# Mutating a nanobody against a Bifidobacterium FHA domain-containing protein

The target is an FHA domain-containing protein from Bifidobacterium.

Target sequence: MPSTLVLGRKPAPQRLQDMVLTVPDHTGTVSRSHARIEITEDGLWITDLGSTNGTRVIDAEGKENVLRPGRRFEVLGKSRIFLGDVECSIIMSIHGRARL

Starting nanobody, numbered sequentially along the chain: QVQLVESGGGLVQAGGSLRLSCTASGRNLNLYAFAWFRQAPGKEREFLATVVWAVGFTYYMDSVKGRFTISRDKGKNTVYLQMDSLKPEDTAVYYCTAQTLSNPSAVYWGQGTQVTVSS

The predicted pose of the binder on its target:
């Protein structure tokens, strides 16, 4: 399984095993390598890679978190992710079982 | 290597709904991002939406945001496009794609399925 995914308008792997996903950026606000998603045994994480316009995560309860560059942020539940002005969505699936 | 088969296209009246399916066969679908494109006659292919198989990361073009929903069912190896509030301008051949995450130039395409939206 891929463990690391780099998101951006022209993303580059930082390590040989890094996967990349191009995010089409019609807004002009997404950095080349904007953010990194990591899948670990302990959860799902996102890190802003020093992007020009920042990364925000809005959790299922609507709380907005502005990410500090270089610091891992845990993604819990269904979350909306803003790479600059581009909205994405991500869901942490906990083995397909109902929780909470 | 992955093979993709689309289904669920057809004729629908404006304002209606349709769900497209893309059944994927391959060894490890976690290696791919899946996407939907469409192409109307005489127009360039248009990207619509993507989902990353492994983590359920999604994003949409503004033209379909709010009306179309991409999803996947890992148990059925299937990617869906739920299309609501359909308009005649949504008439096109719809294609499922799989992009290899380690090599974005390696993209696999389905055969396409026709969607026709009548007035």
């Amino acid at each position: 399984m891929p463990s690391t995914l780099v998101l951006g308008r022209k993303p580059a792997p930082q390590r040989l095993q890094d996967m990349v996903l191009t995010v089409p950026d019609h807004t002009g606000t997404v950095s080349r390598s904007h953010a990194r998603i990591e899948i670990t045994e302990d959860g799902l994480w996102i890190t802003d890679l020093g992007s020009t316009n920042g990364t925000r995560v809005i959790d299922a309860e609507g709380k907005e978190n502005v990410l500090r560059p270089g610091r891992r942020f845990e993604v819990l539940g269904k979350s909306r992710i803003f790479l600059g002005d581009v909205e994405c969505s991500i869901i942490m699936s906990i083995h397909g079982r109902a929780r909470l | 290597q992955v093979q993709l088969v689309e289904s669920g296209g057809g004729l629908v009246q404006a304002g209606g709904s349709l769900r497209l399916s893309c059944t994927a066969s391959g060894r490890n679908l976690n290696l791919y991002a899946f996407a939907w494109f469409r192409q109307a006659p005489g127009k360039e292919r248009e990207f619509l939406a993507t989902v990353v198989w492994a983590v359920g990361f999604t994003y949409y073009m503004d033209s379909v945001k709010g009306r179309f929903t991409i999803s996947r069912d890992k148990g059925k190896n299937t990617v869906y496009l739920q299309m609501d509030s359909l308009k005649p301008e949504d008439t096109a051949v719809y294609y499922c794609t799989a992009q290899t995450l380690s090599n974005p130039s390696a993209v696999y395409w389905g055969q396409g399925t026709q969607v026709t939206v009548s007035s």

Every structure and binding outcome here comes from computation, and none has been measured.

## S102R

The S102R variant, in CDR3, is predicted to bind more tightly than the starting design. The binder's Ser102 only grazes target Met19, whereas arginine lies against Gln17 and Met19 and hydrogen-bonds to the Gln17 backbone. Its reach may help, although binder Pro104 loses contact with target Val20. This variant becomes the incumbent, the design on which the next mutation is made.

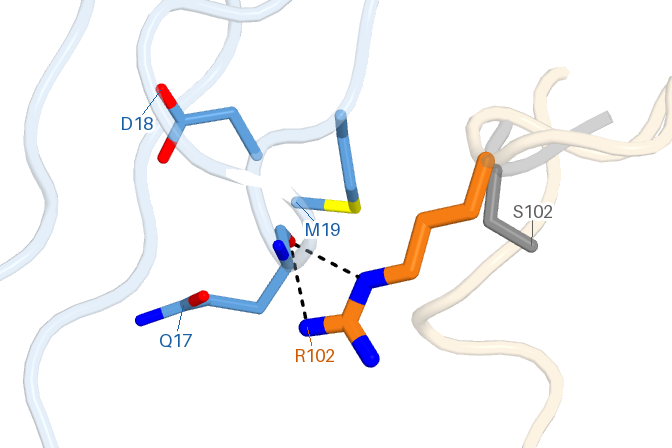
S102R near target Gln17, Asp18 and Met19, with the old side chain in gray, the new one in orange and target residues in blue. Here and below, any dashes link polar atoms that lie close in one sampled model; some don't hold up in repeat predictions, and the text doesn't count them.

## L101R

L101R, next door in CDR3, brings a large predicted loss and is discarded. The binder's Leu101 rests on target Met19 and Leu21 and shares a backbone hydrogen bond with Val20. The arginine variant cannot be placed reliably on the target, plausibly because a charged group is costly to bury among these nonpolar side chains.

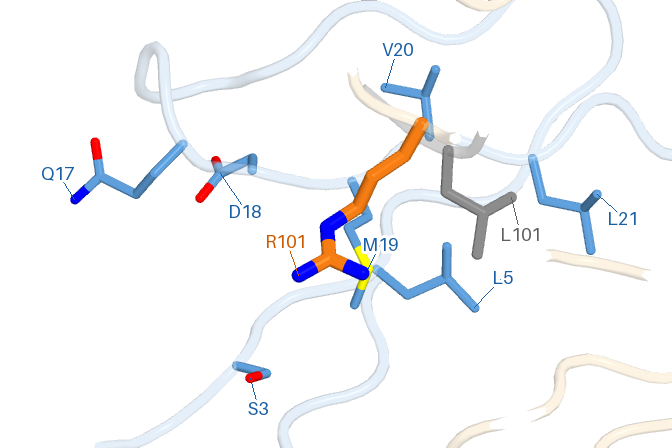
L101R laid onto the earlier design's pose, with target Leu5, Met19, Val20 and Leu21 among the residues shown.

## N30Y

In CDR1, N30Y leaves predicted binding about the same. Asparagine and tyrosine both merely brush target Met19, so the larger ring appears to find little extra surface to cover. The incumbent keeps Asn30.

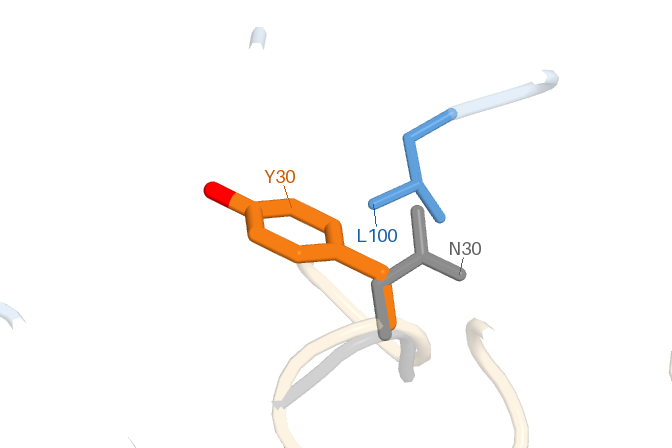
N30Y shown with target Leu100.

## F57W

The CDR2 mutation F57W is computed to be highly unfavorable. The binder's Phe57 sits in a hydrophobic pocket lined by target Leu7, Leu21, Ile37 and Cys88. With tryptophan, no dependable binding arrangement emerges, which suggests that the pocket cannot accommodate a fused double ring. Phenylalanine stays.

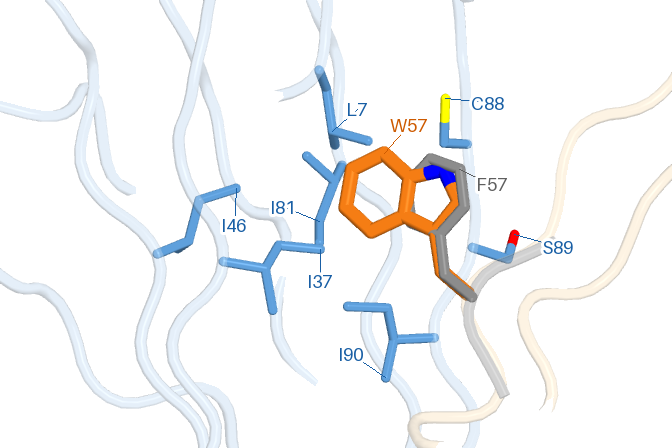
F57W among target residues including Leu7, Ile37, Cys88 and Ile90.

## R102T

R102T makes little predicted difference, and the incumbent retains arginine. Threonine gives up the hydrogen bond to target Gln17 and only skims Gln17, Asp18 and Met19. Elsewhere, binder Val55 gains a backbone hydrogen bond with target Ile91, and binder Pro104 returns to target Val20. These gains may offset the loss, and arginine's particular contacts appear dispensable.

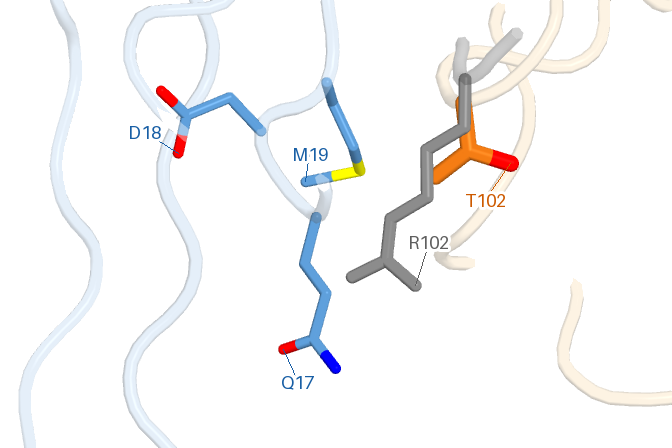
R102T beside target Gln17, Asp18 and Met19.

## G56D

G56D, in CDR2, is predicted to stabilize the complex and joins S102R in the incumbent. The binder's Gly56 has only glancing contact with the target strand from Ser89 to Ile91. Aspartate settles against Ile91 and forms a backbone-to-backbone hydrogen bond with it. Because that bond does not use the carboxylate, the benefit may come partly from replacing flexible glycine with a residue that holds the loop against the strand.

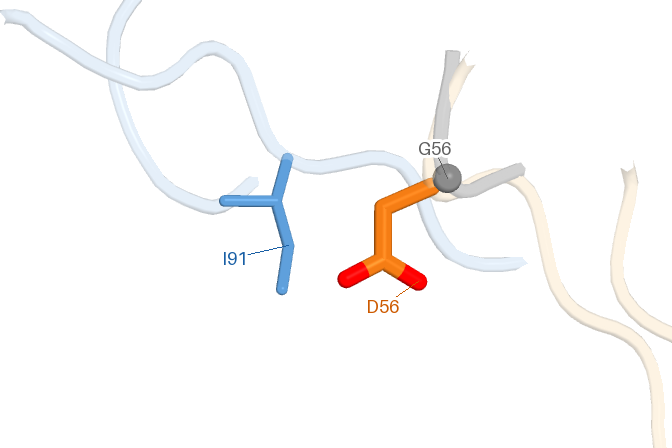
G56D next to target Ile91.

## T58Y

The T58Y variant is predicted to bind more weakly and is set aside. At this CDR2 position, both threonine and tyrosine make a backbone hydrogen bond with target Ser89, and tyrosine adds packing against Ser89 and Ile91. The contacts do not explain the loss, though threonine's preference for an extended strand conformation could matter.

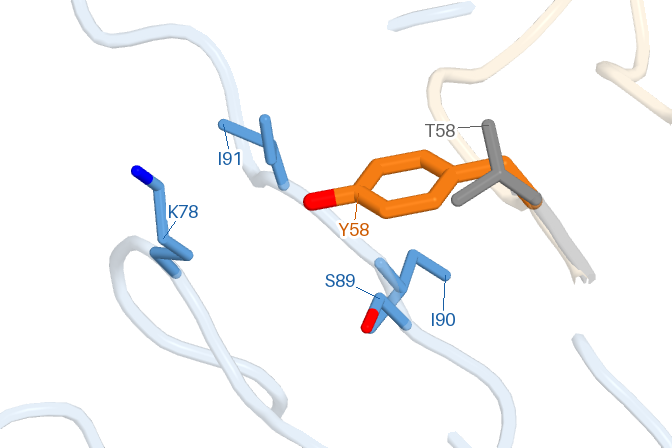
T58Y with target Lys78, Ser89, Ile90 and Ile91.

## A33V

A33V, in CDR1, gives a predicted loss, so alanine remains. Valine turns a marginal contact with target Leu21 into real packing, which would ordinarily seem helpful. Leu21 also meets binder Phe57 and Leu101, however, and a branched side chain may crowd that arrangement.

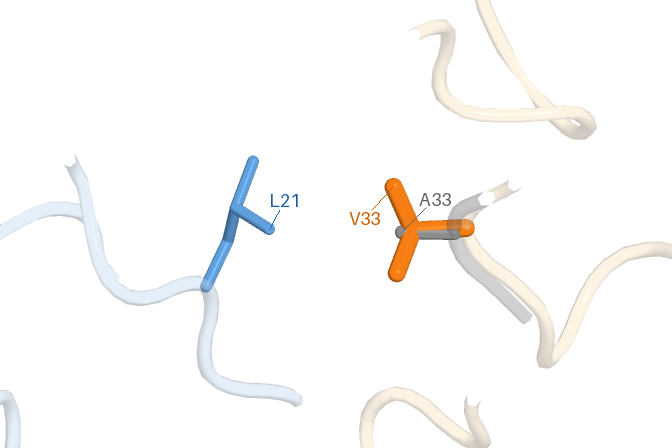
A33V beside target Leu21.

## L101A

L101A is predicted to destabilize the complex severely and is not kept. In the incumbent, Leu101 reaches target Leu5, Met19 and Leu21 and hydrogen-bonds through its backbone to Val20. Alanine touches Met19 and Val20 but loses both leucines and the hydrogen bond. Taken with L101R, this suggests that the site needs a side chain that is both sizable and nonpolar.

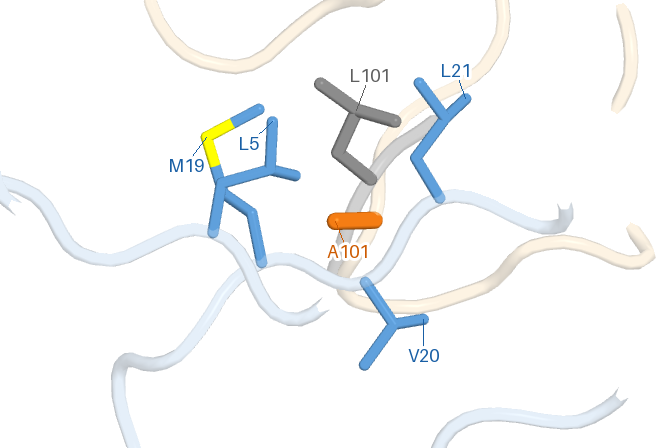
L101A with target Leu5, Met19, Val20 and Leu21.

## F57L

With F57L, the nanobody is predicted to bind more weakly. Leucine preserves contact with target Cys88 and Ile90 but no longer reaches Leu7, Leu21 or Ile37. Hydrophobicity alone therefore seems insufficient: leucine probably underfills a pocket that tryptophan overfills. The incumbent keeps Phe57.

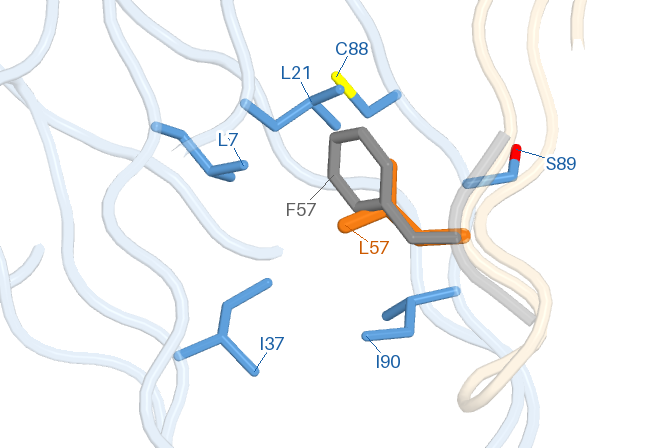
F57L among target Leu7, Leu21, Ile37, Cys88, Ser89 and Ile90.

## V55W

V55W, in CDR2, is computed to be unfavorable and is dropped. The binder's Val55 nestles against target Ile39, Leu44 and Ile90. Tryptophan keeps Ile39 but otherwise shifts to Ser3, Thr4, Leu5 and Ile37, with a hydrogen bond to the Pro2 backbone. Binder Val52 loses target Leu5, while binder Pro104 gains target Val20. The broader contact apparently fails to make up for the snug hydrophobic fit it replaces.

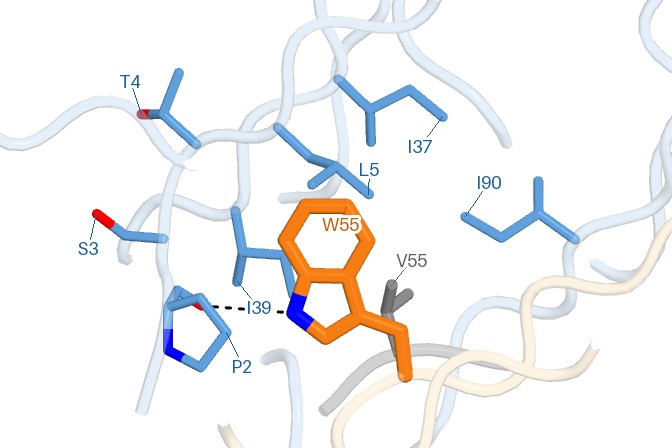
V55W with target Pro2, Ser3, Thr4, Leu5, Ile37, Ile39 and Ile90.

## D56F

A predicted loss follows D56F, and aspartate is retained. Phenylalanine makes the same backbone hydrogen bond and packing contact with target Ile91, so the local contacts do not account for the difference. Binder Val52 does lose its hold on target Leu5, hinting that the bulky ring shifts CDR2.

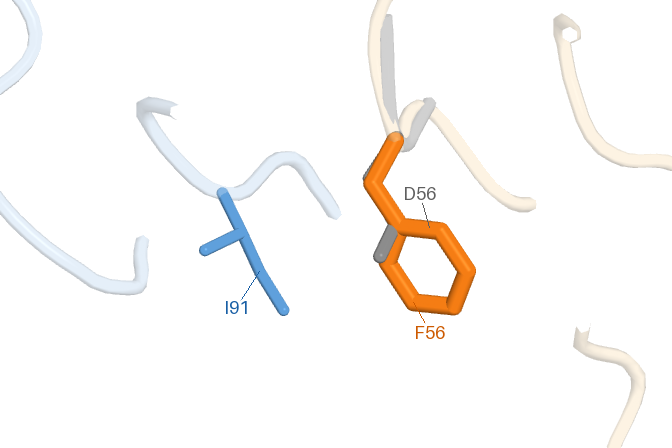
D56F next to target Ile91.

## Y59K

The Y59K variant is predicted to bind much more weakly and goes no further. The binder's Tyr59, in CDR2, lies against target Val23, Pro24, Val86 and Cys88 and hydrogen-bonds to the Pro24 backbone. Lysine keeps the packing with Val23, Pro24 and Val86 but loses Cys88 and the hydrogen bond. A flexible, charged chain is probably a poor substitute for a flat ring on this largely nonpolar surface.

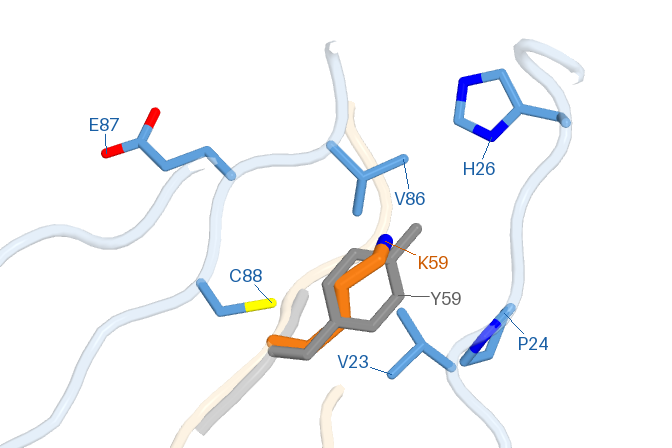
Y59K with target Val23, Pro24, His26, Val86, Glu87 and Cys88.

## V52D

V52D, also in CDR2, is computed to be strongly unfavorable. The binder's Val52 makes a hydrophobic contact with target Leu5, and the aspartate variant has no convincing docked position. A carboxylate here would likely have to shed its water without finding a polar partner. Valine stays in the incumbent.

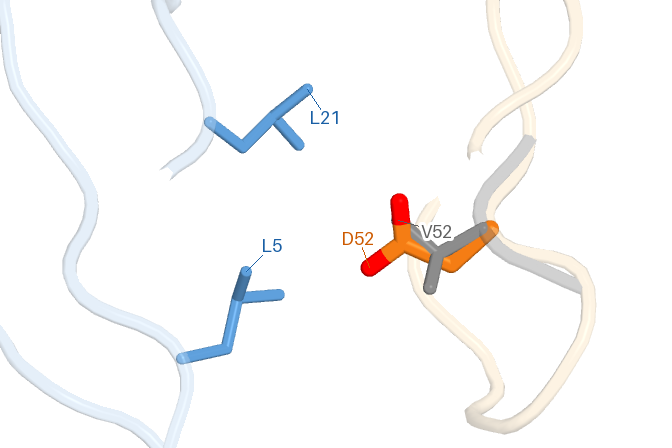
V52D laid onto the earlier design's pose, near target Leu5 and Leu21.

## A54L

A54L, in CDR2, yields a predicted gain. The binder's Ala54 has no consistent contact with the target, but leucine reaches Ile39, which binder Val55 also touches. The longer nonpolar side chain probably extends the existing hydrophobic patch. The incumbent now carries A54L/G56D/S102R.

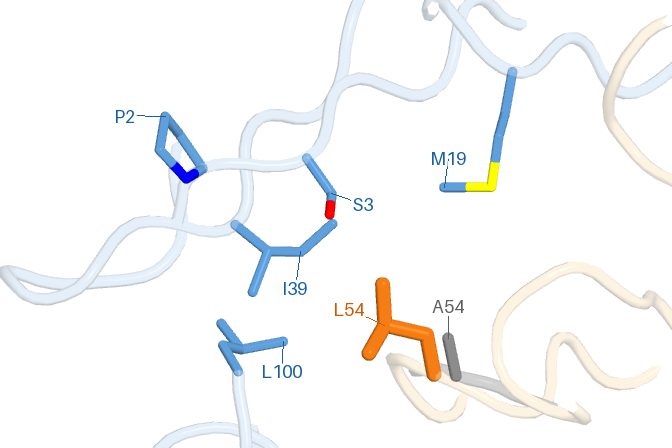
A54L with target Pro2, Ser3, Met19, Ile39 and Leu100.

## D56G

D56G, which restores the original CDR2 glycine, is predicted to destabilize the complex. The backbone hydrogen bond and packing with target Ile91 disappear, leaving only faint contact with Ser89, Ile90 and Ile91. This mirrors G56D and indicates that aspartate still contributes when Leu54 is present, so it is kept.

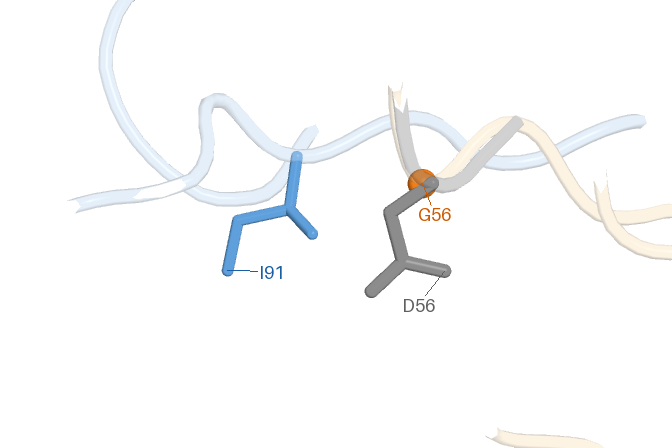
D56G next to target Ile91.

## A106Y

Predicted binding is essentially unchanged by A106Y in CDR3. Neither alanine nor tyrosine makes lasting contact with the target, so the ring presumably has nothing to engage. The mutation is not adopted.

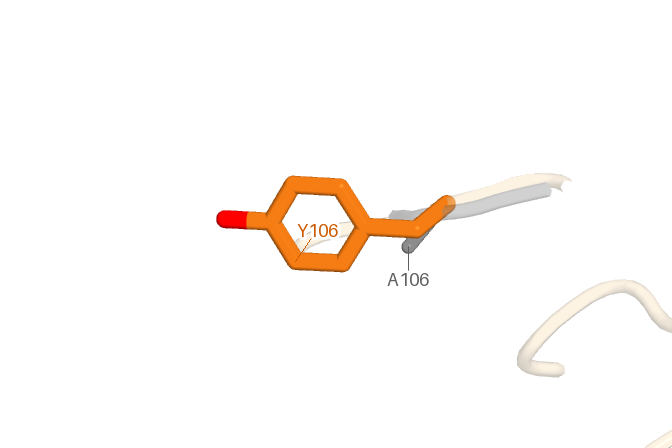
A106Y, with no target residue close enough to be drawn.

## L101A with Leu54 and Asp56 present

Made in the current incumbent, L101A again produces a large predicted loss. Alanine touches target Met19 and Val20 but gives up Leu21 and the backbone hydrogen bond to Val20. The neighboring binder Arg102 also loses its hydrogen bond to target Gln17 and its packing with Met19. Leu101 thus seems to position this stretch of CDR3, a role that the CDR2 mutations do not replace, and it remains.

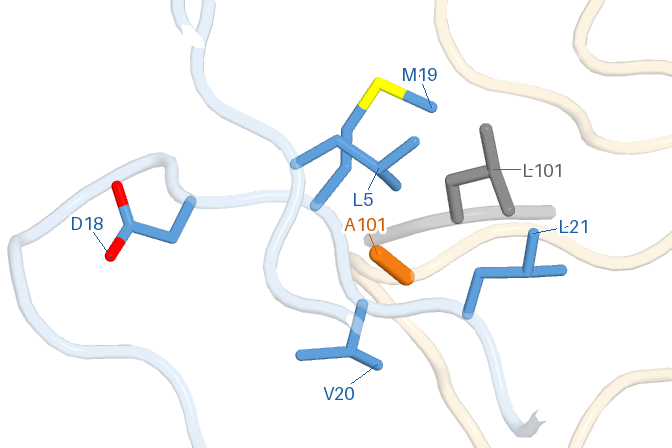
L101A with target Leu5, Asp18, Met19, Val20 and Leu21.

## What the target wants from a binder

The best design overall is A54L/G56D/S102R, which is predicted to bind far more tightly than the starting nanobody and has a confidently modelled interface.

Final sequence: QVQLVESGGGLVQAGGSLRLSCTASGRNLNLYAFAWFRQAPGKEREFLATVVWLVDFTYYMDSVKGRFTISRDKGKNTVYLQMDSLKPEDTAVYYCTAQTLRNPSAVYWGQGTQVTVSS

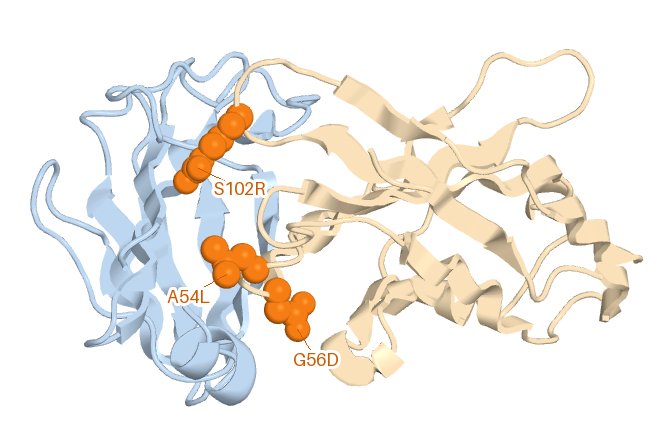
The whole final complex, with the target in pale blue, the binder in pale orange and the side chains that differ from the start as orange spheres.

The predictions favor a closely fitted hydrophobic core supplied by CDR2 and CDR3. Binder position 57 is best served by phenylalanine, which fills the pocket of target Leu7, Leu21, Ile37, Cys88 and Ile90. Position 101 calls for a substantial aliphatic residue, such as leucine, against target Met19 and Leu21. At position 59, tyrosine offers a ring for target Val23, Pro24, Val86 and Cys88 together with a hydrogen bond. Binder Val52, Leu54 and Val55 extend the nonpolar contact across target Leu5, Ile39, Leu44 and Ile90.

Backbone hydrogen bonds align this core, joining binder Asp56 to target Ile91, binder Thr58 to target Ser89, and binder Leu101 to target Val20. Aspartate is preferred to glycine or phenylalanine at position 56, while arginine and threonine fare similarly at 102. In the framework, Phe47 meets target Pro24 and Lys65 forms a salt bridge with target Glu87, although neither is tested by mutation.

The predictions argue against introducing charge at binder positions 52, 59 and 101, shrinking the side chains at 57 and 101, and adding bulk at 33, 55, 57 and 58. Tyrosine at 30 or 106 offers no evident benefit. Of the enlargements tried, leucine at 54 shows the kind this target favors: one that reaches an adjacent nonpolar surface while leaving the fitted core intact.